The target is an HpcH/HpaI aldolase/citrate lyase domain-containing protein from the FCB group of bacteria, and its sequence, possibly a single domain, is: MRKNKLKEILKSDKPVTCGWLHIPNSWTAEVMANAGWDCVTVDMQHGLHSIETAIQMMQAISTTETVPLARSNWNIPGEIMKLLDGGAYGIICPMINTKEECESFVGACKYPPLGYRSFGPTRARVYAGRDYGDYANDEILTLAMVETQEAIENISGICSVKGLDGIFIGSGDLKLSIKANTKVVDATELFDQAVEIVLRECQQKNLMAGVWCATVKDAKKMIERGFKFIALKSDSMMLTQYAKEQASALKEGL

The starting design is a 66-residue minibinder: SPEAERANQDRGRRAFKKVFKQQRRIIRRAERNGGGEEDWAELRREGEEALRELRREMNEARAAAQ

Predicted structure:
């Protein structure tokens, strides 16, 4: 089976770098896969991809050594399994709030005896090799998204789930959840403490801590804090920002 | 030690949970009483005290981990 080279990076002191895909197109996926990321994530939750388009994007990524990951729409086993059968080497699952939800997610990613994933690796077997079924449980990465105050309260249980590889912090939703569940004016301090709680739990359990960042500067700060999985911007954000900069720069002095 | 680090992390997580528990209790009381300024002033005061307690617990956990 084709090995998941992210696992070797995660054994080192270096973080994994991740590009993020919102544009529903295999050509932009190929562009991103050639940019030098360790992996790219096909975002089914907020990206505008159909499952068929996502598979074509993963085919484009597979022309490179860049590792294809996916963020699932939700914690729905059938959708997770289809992304894995499509060739994703890891799943980021949104909105994990409890140990039981994390168990359901991890179980969807693993074949018996480690989980309940149904055996039918269609494209994944073409991409990874004919022995996919023998090694998938070891090679597929599982990242639970933690993005609510409830998830932070339950973090010890979530991080105890066998077969979980990491936690991915949903910063935007976590801030919203904290503000919605308290009248304390310093919600920023509560958010910072929540992040620290997650980092320490991951460190104690030998789990990777992951985060999405809007800027390289912030990403480097998160690496210094101990984050091992760094997602940066998205394809649509990079295109929008650069197109606006170029149009504005061309107009200057006209 | 590992046991002390785990105990400190558990105290930090429980202090975080306690912040939201206290807020819910005070909000329910304020809503029963019509949400007057005195109730919201108490909510802010109780919230600030809970944050100081959380900060203390997290700082102790950080120190123990070093």
């Amino acid at each position: 089976m084709r090995k998941n080279k992210l696992k070797e990076i995660l054994k080192s002191d270096k973080p994994v770098t991740c590009g993020w895909l919102h544009i529903p197109n295999s050509w932009t996926a190929e562009v991103m896969a050639n940019a030098g990321w360790d992996c790219v994530t096909v975002d089914m939750q907020h990206g505008l991809h159909s499952i068929e388009t996502a598979i074509q994007m993963m085919q484009a990524i597979s022309t490179t050594e860049t590792v294809p990951l996916a963020r699932s729409n939700w914690n729905i086993p059938g959708e997770i399994m289809k992304l894995l059968d499509g060739g994703a080497y890891g799943i980021i699952c949104p909105m994990i709030n409890t140990k039981e939800e994390c168990e359901s997610f991890v179980g969807a990613c693993k074949y018996p005896p480690l989980g309940y994933r149904s055996f039918g690796p269609t494209r994944a077997r073409v991409y990874a090799g004919r022995d996919y079924g023998d090694y998938a449980n070891d090679e597929i990465l599982t990242l639970a998204m933690v993005e609510t105050q409830e998830a932070i309260e339950n973090i010890s249980g979530i991080c105890s789930v066998k077969g979980l590889d990491g936690i991915f912090i949903g910063s935007g939703d976590l801030k919203l959840s904290i503000k919605a569940n308290t009248k304390v004016v310093d919600a920023t301090e509560l958010f910072d403490q929540a992040v620290e709680i997650v980092l320490r739990e991951c460190q104690q359990k030998n789990l990777m801590a992951g985060v999405w960042c809007a800027t390289v500067k912030d990403a480097k700060k998160m690496i210094e804090r101990g984050f091992k999985f760094i997602a940066l911007k998205s394809d649509s954000m990079m295109l929008t920002q650069y197109a606006k900069e170029q149009a504005s720069a061309l107009k200057e002095g006209l | 030690s590992p046991e002390a680090e785990r105990a400190n992390q558990d105290r930090g997580r429980r202090a975080f949970k306690k912040v939201f528990k206290q807020q819910r209790r005070i909000i329910r009381r304020a809503e029963r009483n019509g949400g007057g300024e005195e109730d919201w002033a108490e909510l802010r005061r109780e919230g600030e005290e809970a944050l100081r307690e959380l900060r203390r617990e997290m700082n102790e956990a950080r120190a123990a981990a070093q």

The site is built from target helices carrying Q149 to S156 and E189 to K205, together with N181 and the loop from T182 to D186. It mixes hydrophobic residues, such as I152, I155, L190 and I197, with polar and charged ones. The binder's first helix runs across the site from Q204 to the loop, and its second lies along the stretch from E189 to R200. Throughout, residues numbered up to 66 are the binder's, and those from 149 upward are the target's.

All structures and binding changes here come from a computational model that judges predicted interfaces, and none is measured. Each trial is compared with the template, the best design so far, which at first is the starting design.

Problem: What happens when R6I puts a branched hydrocarbon in place of an arginine early in the binder's first helix?

Solution: The modelled interaction stays about the same. R6 rests against the target's Q204, and I6 does likewise, with Q9 now touching Q204 too. That contact apparently needs no positive charge in this setting. The template keeps R6.

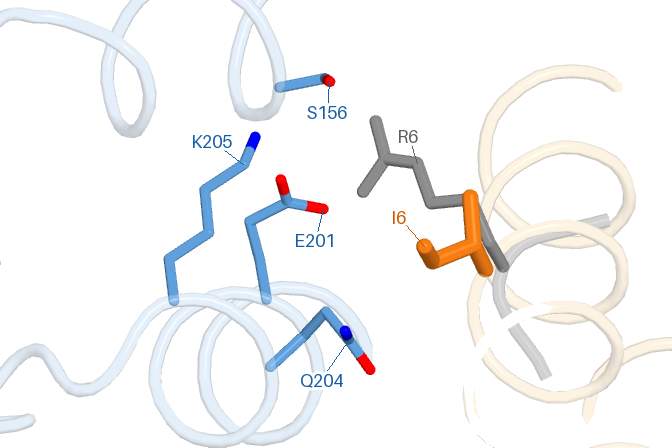
R6I is shown near target residues E201, Q204 and K205, with the old side chain gray, the new one orange and the target's residues blue. The close-ups each come from a single predicted structure, whose polar contacts are dashed; only those that persist from model to model count as bonds in the text.

Problem: F16Y adds a hydroxyl to an aromatic ring in the middle of the first helix. Does it matter?

Solution: It makes little difference to the modelled interaction. F16 sits among the target's Q149, I152, E153, A194 and I197. Y16 keeps most of these neighbours, trades E153 for L190 and hydrogen bonds to Q149, while R13 gains a salt bridge with E201. The ring common to both residues probably does the work, and the new polar bonds may only repay the cost of shedding water. F16 stays.

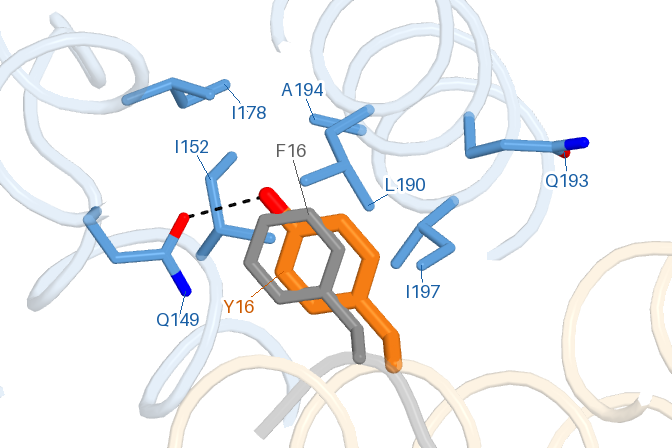
F16Y is shown among target residues Q149, I152, L190, A194 and I197.

Problem: One helical turn along, F20M exchanges a rigid ring for a flexible chain. How does the design fare?

Solution: The modelled interaction gets stronger. F20 touches the target's Q149, I178, N181 and T182, and M20 keeps all but I178. Nearby, F16 reaches L190 and R24 hydrogen bonds to Q149. Farther off, Q9 shifts its packing from R200 to Q204, R6 leaves Q204, and the backbone of M58 loses its bond to R200. Methionine may adapt to this partly polar patch and let the helix settle more comfortably. F20M enters the template.

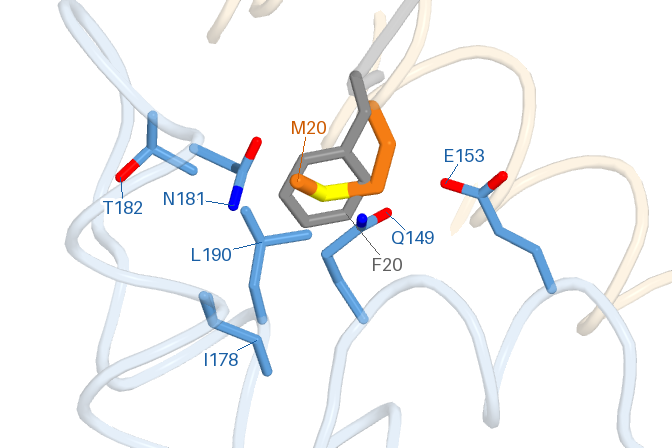
F20M is shown with target residues Q149, I178, N181 and T182.

Problem: In the second helix, L51W replaces leucine with the largest aromatic side chain. What follows?

Solution: The modelled interaction becomes far weaker. L51 lies against the target's V185 and L190, where the loop meets a helix. With tryptophan, the binder cannot be placed reliably, so there are no new contacts to interpret. A reasonable inference is that the indole is too bulky for a space that suits leucine. The template retains L51.

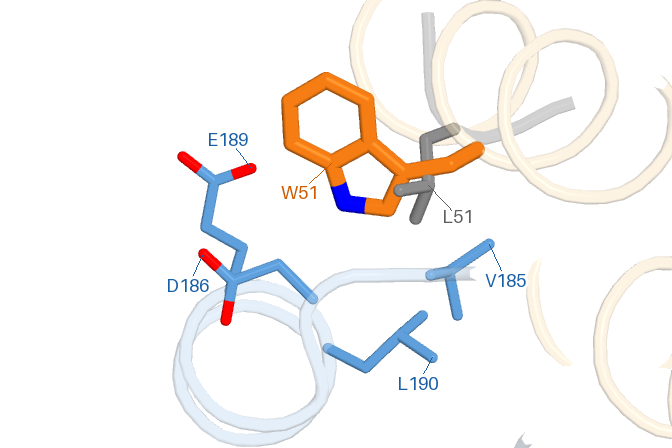
L51W is shown beside target residues V185, D186, E189 and L190.

Problem: D10R+M20F reverses a charge on the first helix and restores the ring at position 20. What is the combined effect?

Solution: Together they weaken the modelled interaction. D10 only grazes the target's S156, and R10 finds no lasting partner. F20 regains I178, but F16 loses L190, I26 loses V184, and R13 gives up its hydrogen bond to the E153 backbone for a salt bridge with E201. The returning phenylalanine is a plausible cause, given how F20M fares alone, although D10R may contribute. Neither substitution is kept.

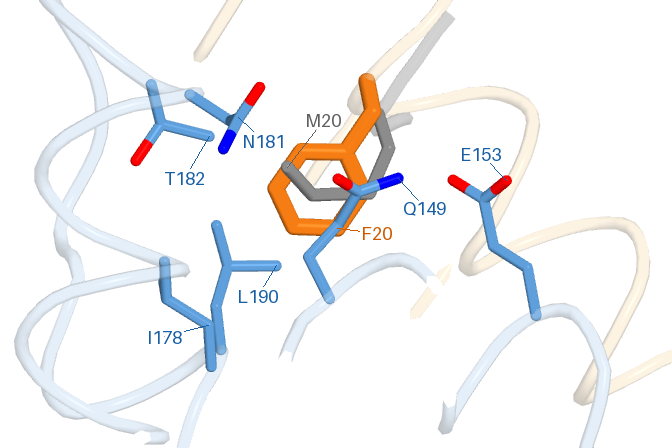
M20F is shown with target residues Q149, I178, N181, T182 and L190.

Problem: How does the second helix respond when L54F turns an aliphatic side chain into an aromatic one?

Solution: A weaker modelled interaction results. L54 touches the target's Q193, and F54 adds L190, which looks like a gain locally. On the other helix, however, Q23 loses its hydrogen bonds to the backbone of K183 and V184, and R13 loses its bond to the E153 backbone. The larger ring may shift the whole binder enough to spoil these geometrically demanding contacts. L54 remains.

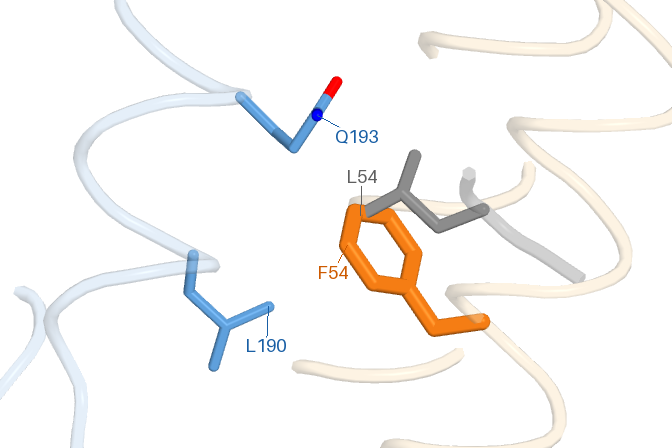
L54F is shown next to target residues L190 and Q193.

Problem: Q23R replaces a neutral amide in the first helix with a longer, positively charged group. What does that do?

Solution: It makes the modelled interaction much weaker. Q23 fits against the target's T182 and V185 and hydrogen bonds to the backbone of K183 and V184. The arginine variant yields no trustworthy bound arrangement, so the reason has to be inferred. Glutamine can both donate and accept hydrogen bonds, whereas the arginine side chain only donates, reaches farther and would bring its charge near K183. The template keeps Q23.

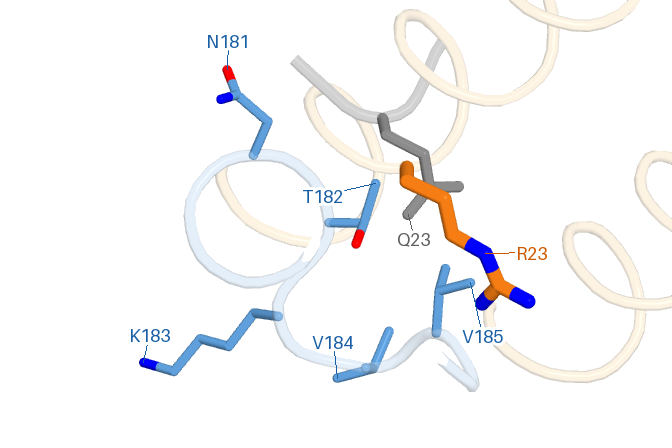
Q23R is shown with target residues T182, K183, V184 and V185.

Problem: N8E introduces a negative charge early in the first helix. Which way does the prediction go?

Solution: The modelled interaction is essentially unchanged. N8 just brushes the target's R200. A glutamate could in principle pair with that arginine, but E8 makes no persistent contact. Elsewhere, Q9 meets R200 and R44 bonds to the V184 backbone, without evident benefit. N8E is not carried forward.

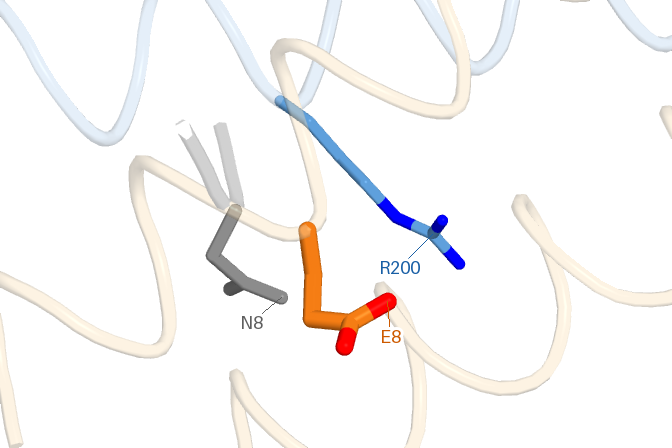
N8E is shown with target residue R200.

Problem: What about N8Y, which puts an aromatic ring at the same position?

Solution: Again the modelled interaction holds level. Tyrosine can stack against arginine, yet Y8 does not settle on R200 or any other target residue. Q9 picks up contact with R200, and R13 loses its bond to the E153 backbone. Position 8 seems too peripheral for either a charge or a ring to engage the target. The template is unchanged.

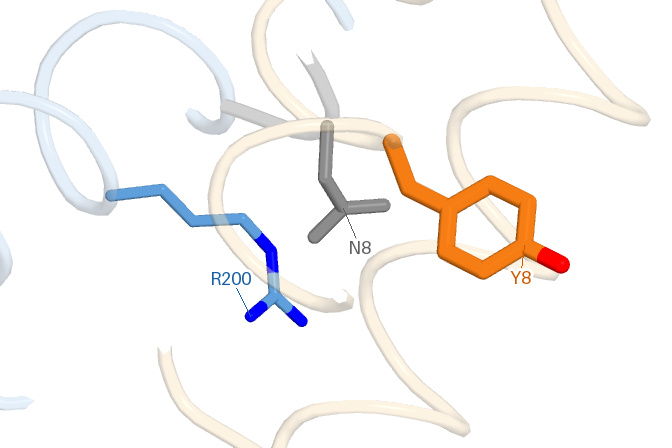
N8Y is shown with target residue R200.

Problem: Late in the second helix, M58Y swaps methionine for tyrosine. What is the result?

Solution: The modelled interaction weakens sharply. M58 lies against the target's E196 and I197, whereas Y58 reaches only E196. R13 also loses its bond to the E153 backbone, but that happens with N8Y at no apparent cost. The likelier explanation is that a rigid ring with a polar tip cannot follow methionine into the space beside I197. M58 is retained.

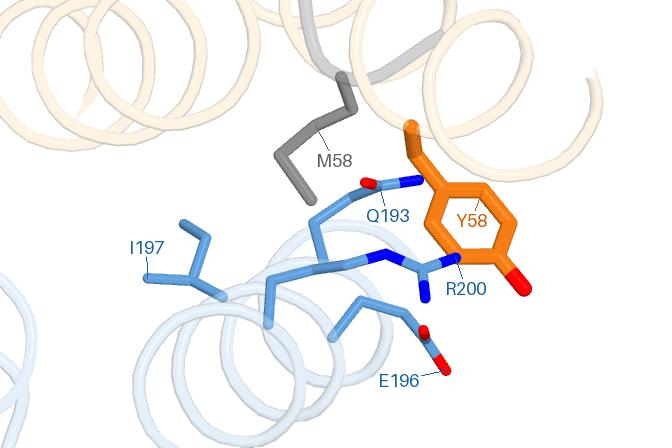
M58Y is shown among target residues Q193, E196, I197 and R200.

Problem: R13I changes a long, charged residue in the first helix to a compact hydrophobic one. How does it compare?

Solution: This substitution strengthens the modelled interaction. R13 spreads over the target's E153, I155 and S156 and hydrogen bonds to the E153 backbone. I13 touches only I155, but R6 now forms a salt bridge with E201 and a hydrogen bond to Q204, and Q9 rests on R200. Pairing isoleucine with isoleucine may avoid the cost of partly burying a charge, and removing R13 may leave E201 more available to R6. R13I joins F20M in the template.

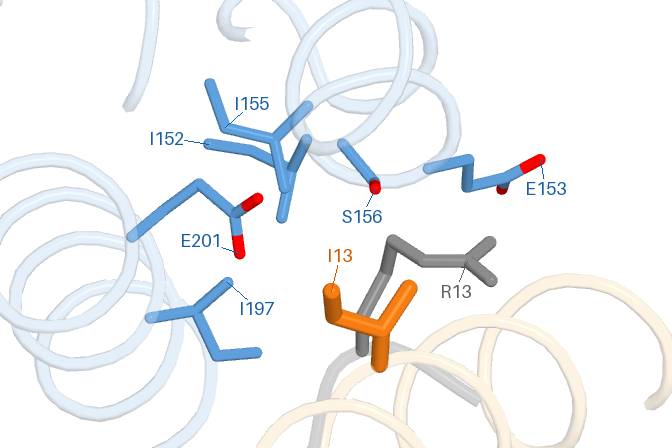
R13I is shown with target residues E153, I155, S156 and E201.

Problem: Q9N+M20F shortens an amide side chain in the first helix and puts phenylalanine back at position 20. Where does that leave the design?

Solution: The modelled interaction is about as strong as before. Q9 hydrogen bonds to the target's E201 and the I197 backbone while touching R200 and Q204. N9 concentrates on R200, lying against it and bonding to its backbone. F20 gains I178 and L190 but gives up E153, while F16 loses L190 and R24 loses its bond to Q149. A helpful Q9N may be offsetting an unhelpful M20F, though this trial cannot separate them. The pair is not adopted.

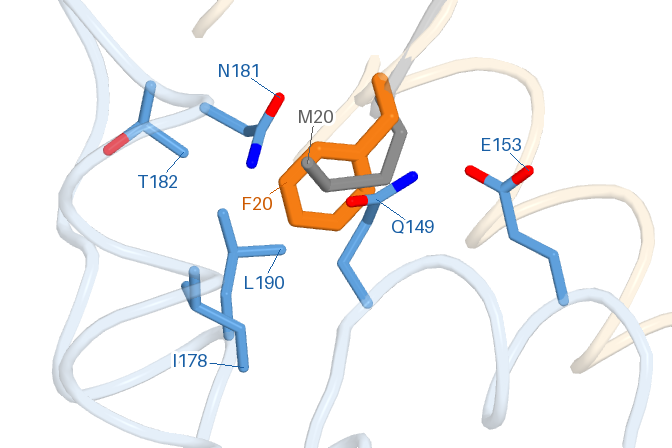
M20F is shown with target residues Q149, E153, I178 and L190.

Problem: N8A+Q9N combines the same shortening with an alanine next door. What happens now?

Solution: The modelled interaction comes out stronger. Neither N8 nor A8 has a stable contact with the target, and N9 again lies against R200 and bonds to its backbone. E5 trades a backbone hydrogen bond to Q204 for packing against it, R6 also leans on Q204, and A65 meets R200. The shorter amide may let both ends of the binder sit closer, and alanine generally favors a helix. Neither substitution is tested alone, so the credit belongs to the pair, and both enter the template.

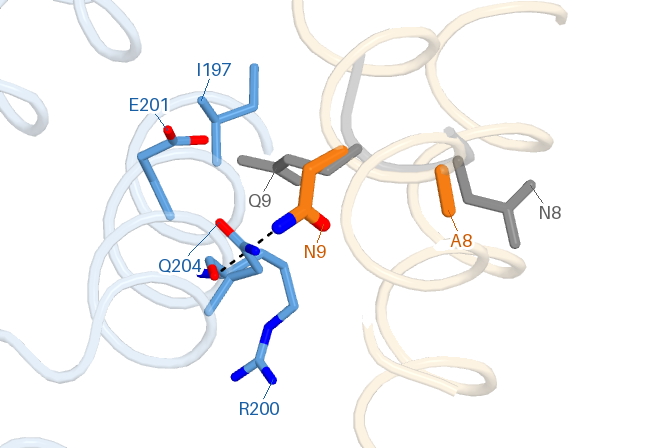
N8A+Q9N is shown with target residues I197, R200, E201 and Q204.

Problem: N9Q+G12M lengthens the amide again and gives a glycine in the first helix a side chain. What is the outcome?

Solution: The modelled interaction gets weaker. Q9 exchanges the bond to the target's R200 backbone for bonds to E201 and the I197 backbone. G12 has only a glancing contact with I197, and M12 lies on R200 instead. Meanwhile, M58 loses I197, and E5 and R6 no longer pack against Q204. The added bulk may hold the binder away from this target helix, but either substitution could be responsible. N9 and G12 stay.

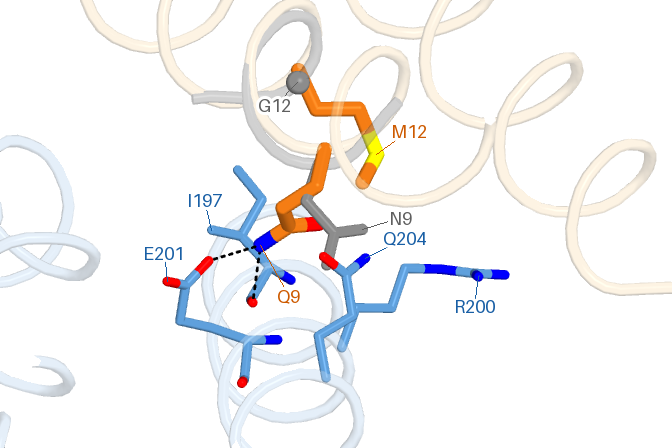
N9Q+G12M is shown with target residues I197, R200, E201 and Q204.

Problem: What does Q23F do, with a nonpolar ring in place of this first-helix amide?

Solution: It leaves the modelled interaction weaker. F23 still reaches the target's loop, touching T182 and V184, but its ring cannot make glutamine's hydrogen bonds to the backbone of K183 and V184. V19 also loses L190, I26 loses K183 and R6 stops packing on Q204, although N9 gains a bond to R200. Taken with Q23R, this suggests that the loop needs a polar group of suitable length and geometry. Q23 is kept.

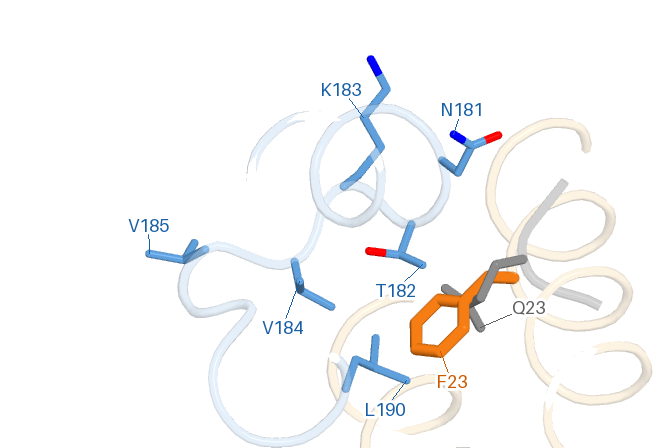
Q23F is shown with target residues T182, K183, V184 and V185.

The best design overall carries N8A+Q9N+R13I+F20M. Its interface is predicted with confidence, and its modelled interaction is far stronger than that of the starting design. Its sequence is: SPEAERAANDRGIRAFKKVMKQQRRIIRRAERNGGGEEDWAELRREGEEALRELRREMNEARAAAQ

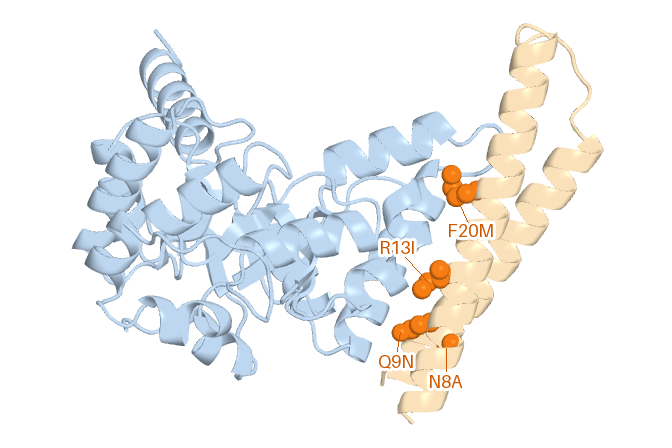
The whole final complex is shown with the target pale blue, the binder pale orange and the side chains that differ from the start as orange spheres.

For this target, the predictions favor a hydrophobic centre of carefully sized side chains, with polar contacts at either end. On the binder's first helix, that means an aromatic ring at position 16, phenylalanine or tyrosine, against the target's I152, A194 and I197. It is flanked by a compact hydrophobe at 13, facing I155, and a flexible methionine at 20, near Q149 and N181. On the second helix, leucines at 51 and 54 and methionine at 58 cover the target's L190, Q193 and I197.

At one end, the predictions favor glutamine at 23, bonded to the backbone of the target's loop. At the other, they favor asparagine at 9, bonded to the R200 backbone, when it comes with alanine at 8, a position otherwise indifferent to the residues tried. R6 pairs with the target's E201 in the final design, although isoleucine serves about as well in the starting one.

The predictions argue against aromatic replacements such as tryptophan at 51, tyrosine at 58 and phenylalanine at 20 or 54, against arginine or phenylalanine at 23, and against enlarging 9 and 12 together. A side chain that touches more of this target is not necessarily favored, and its effect on the rest of the modelled interface appears to matter as much as its own contacts.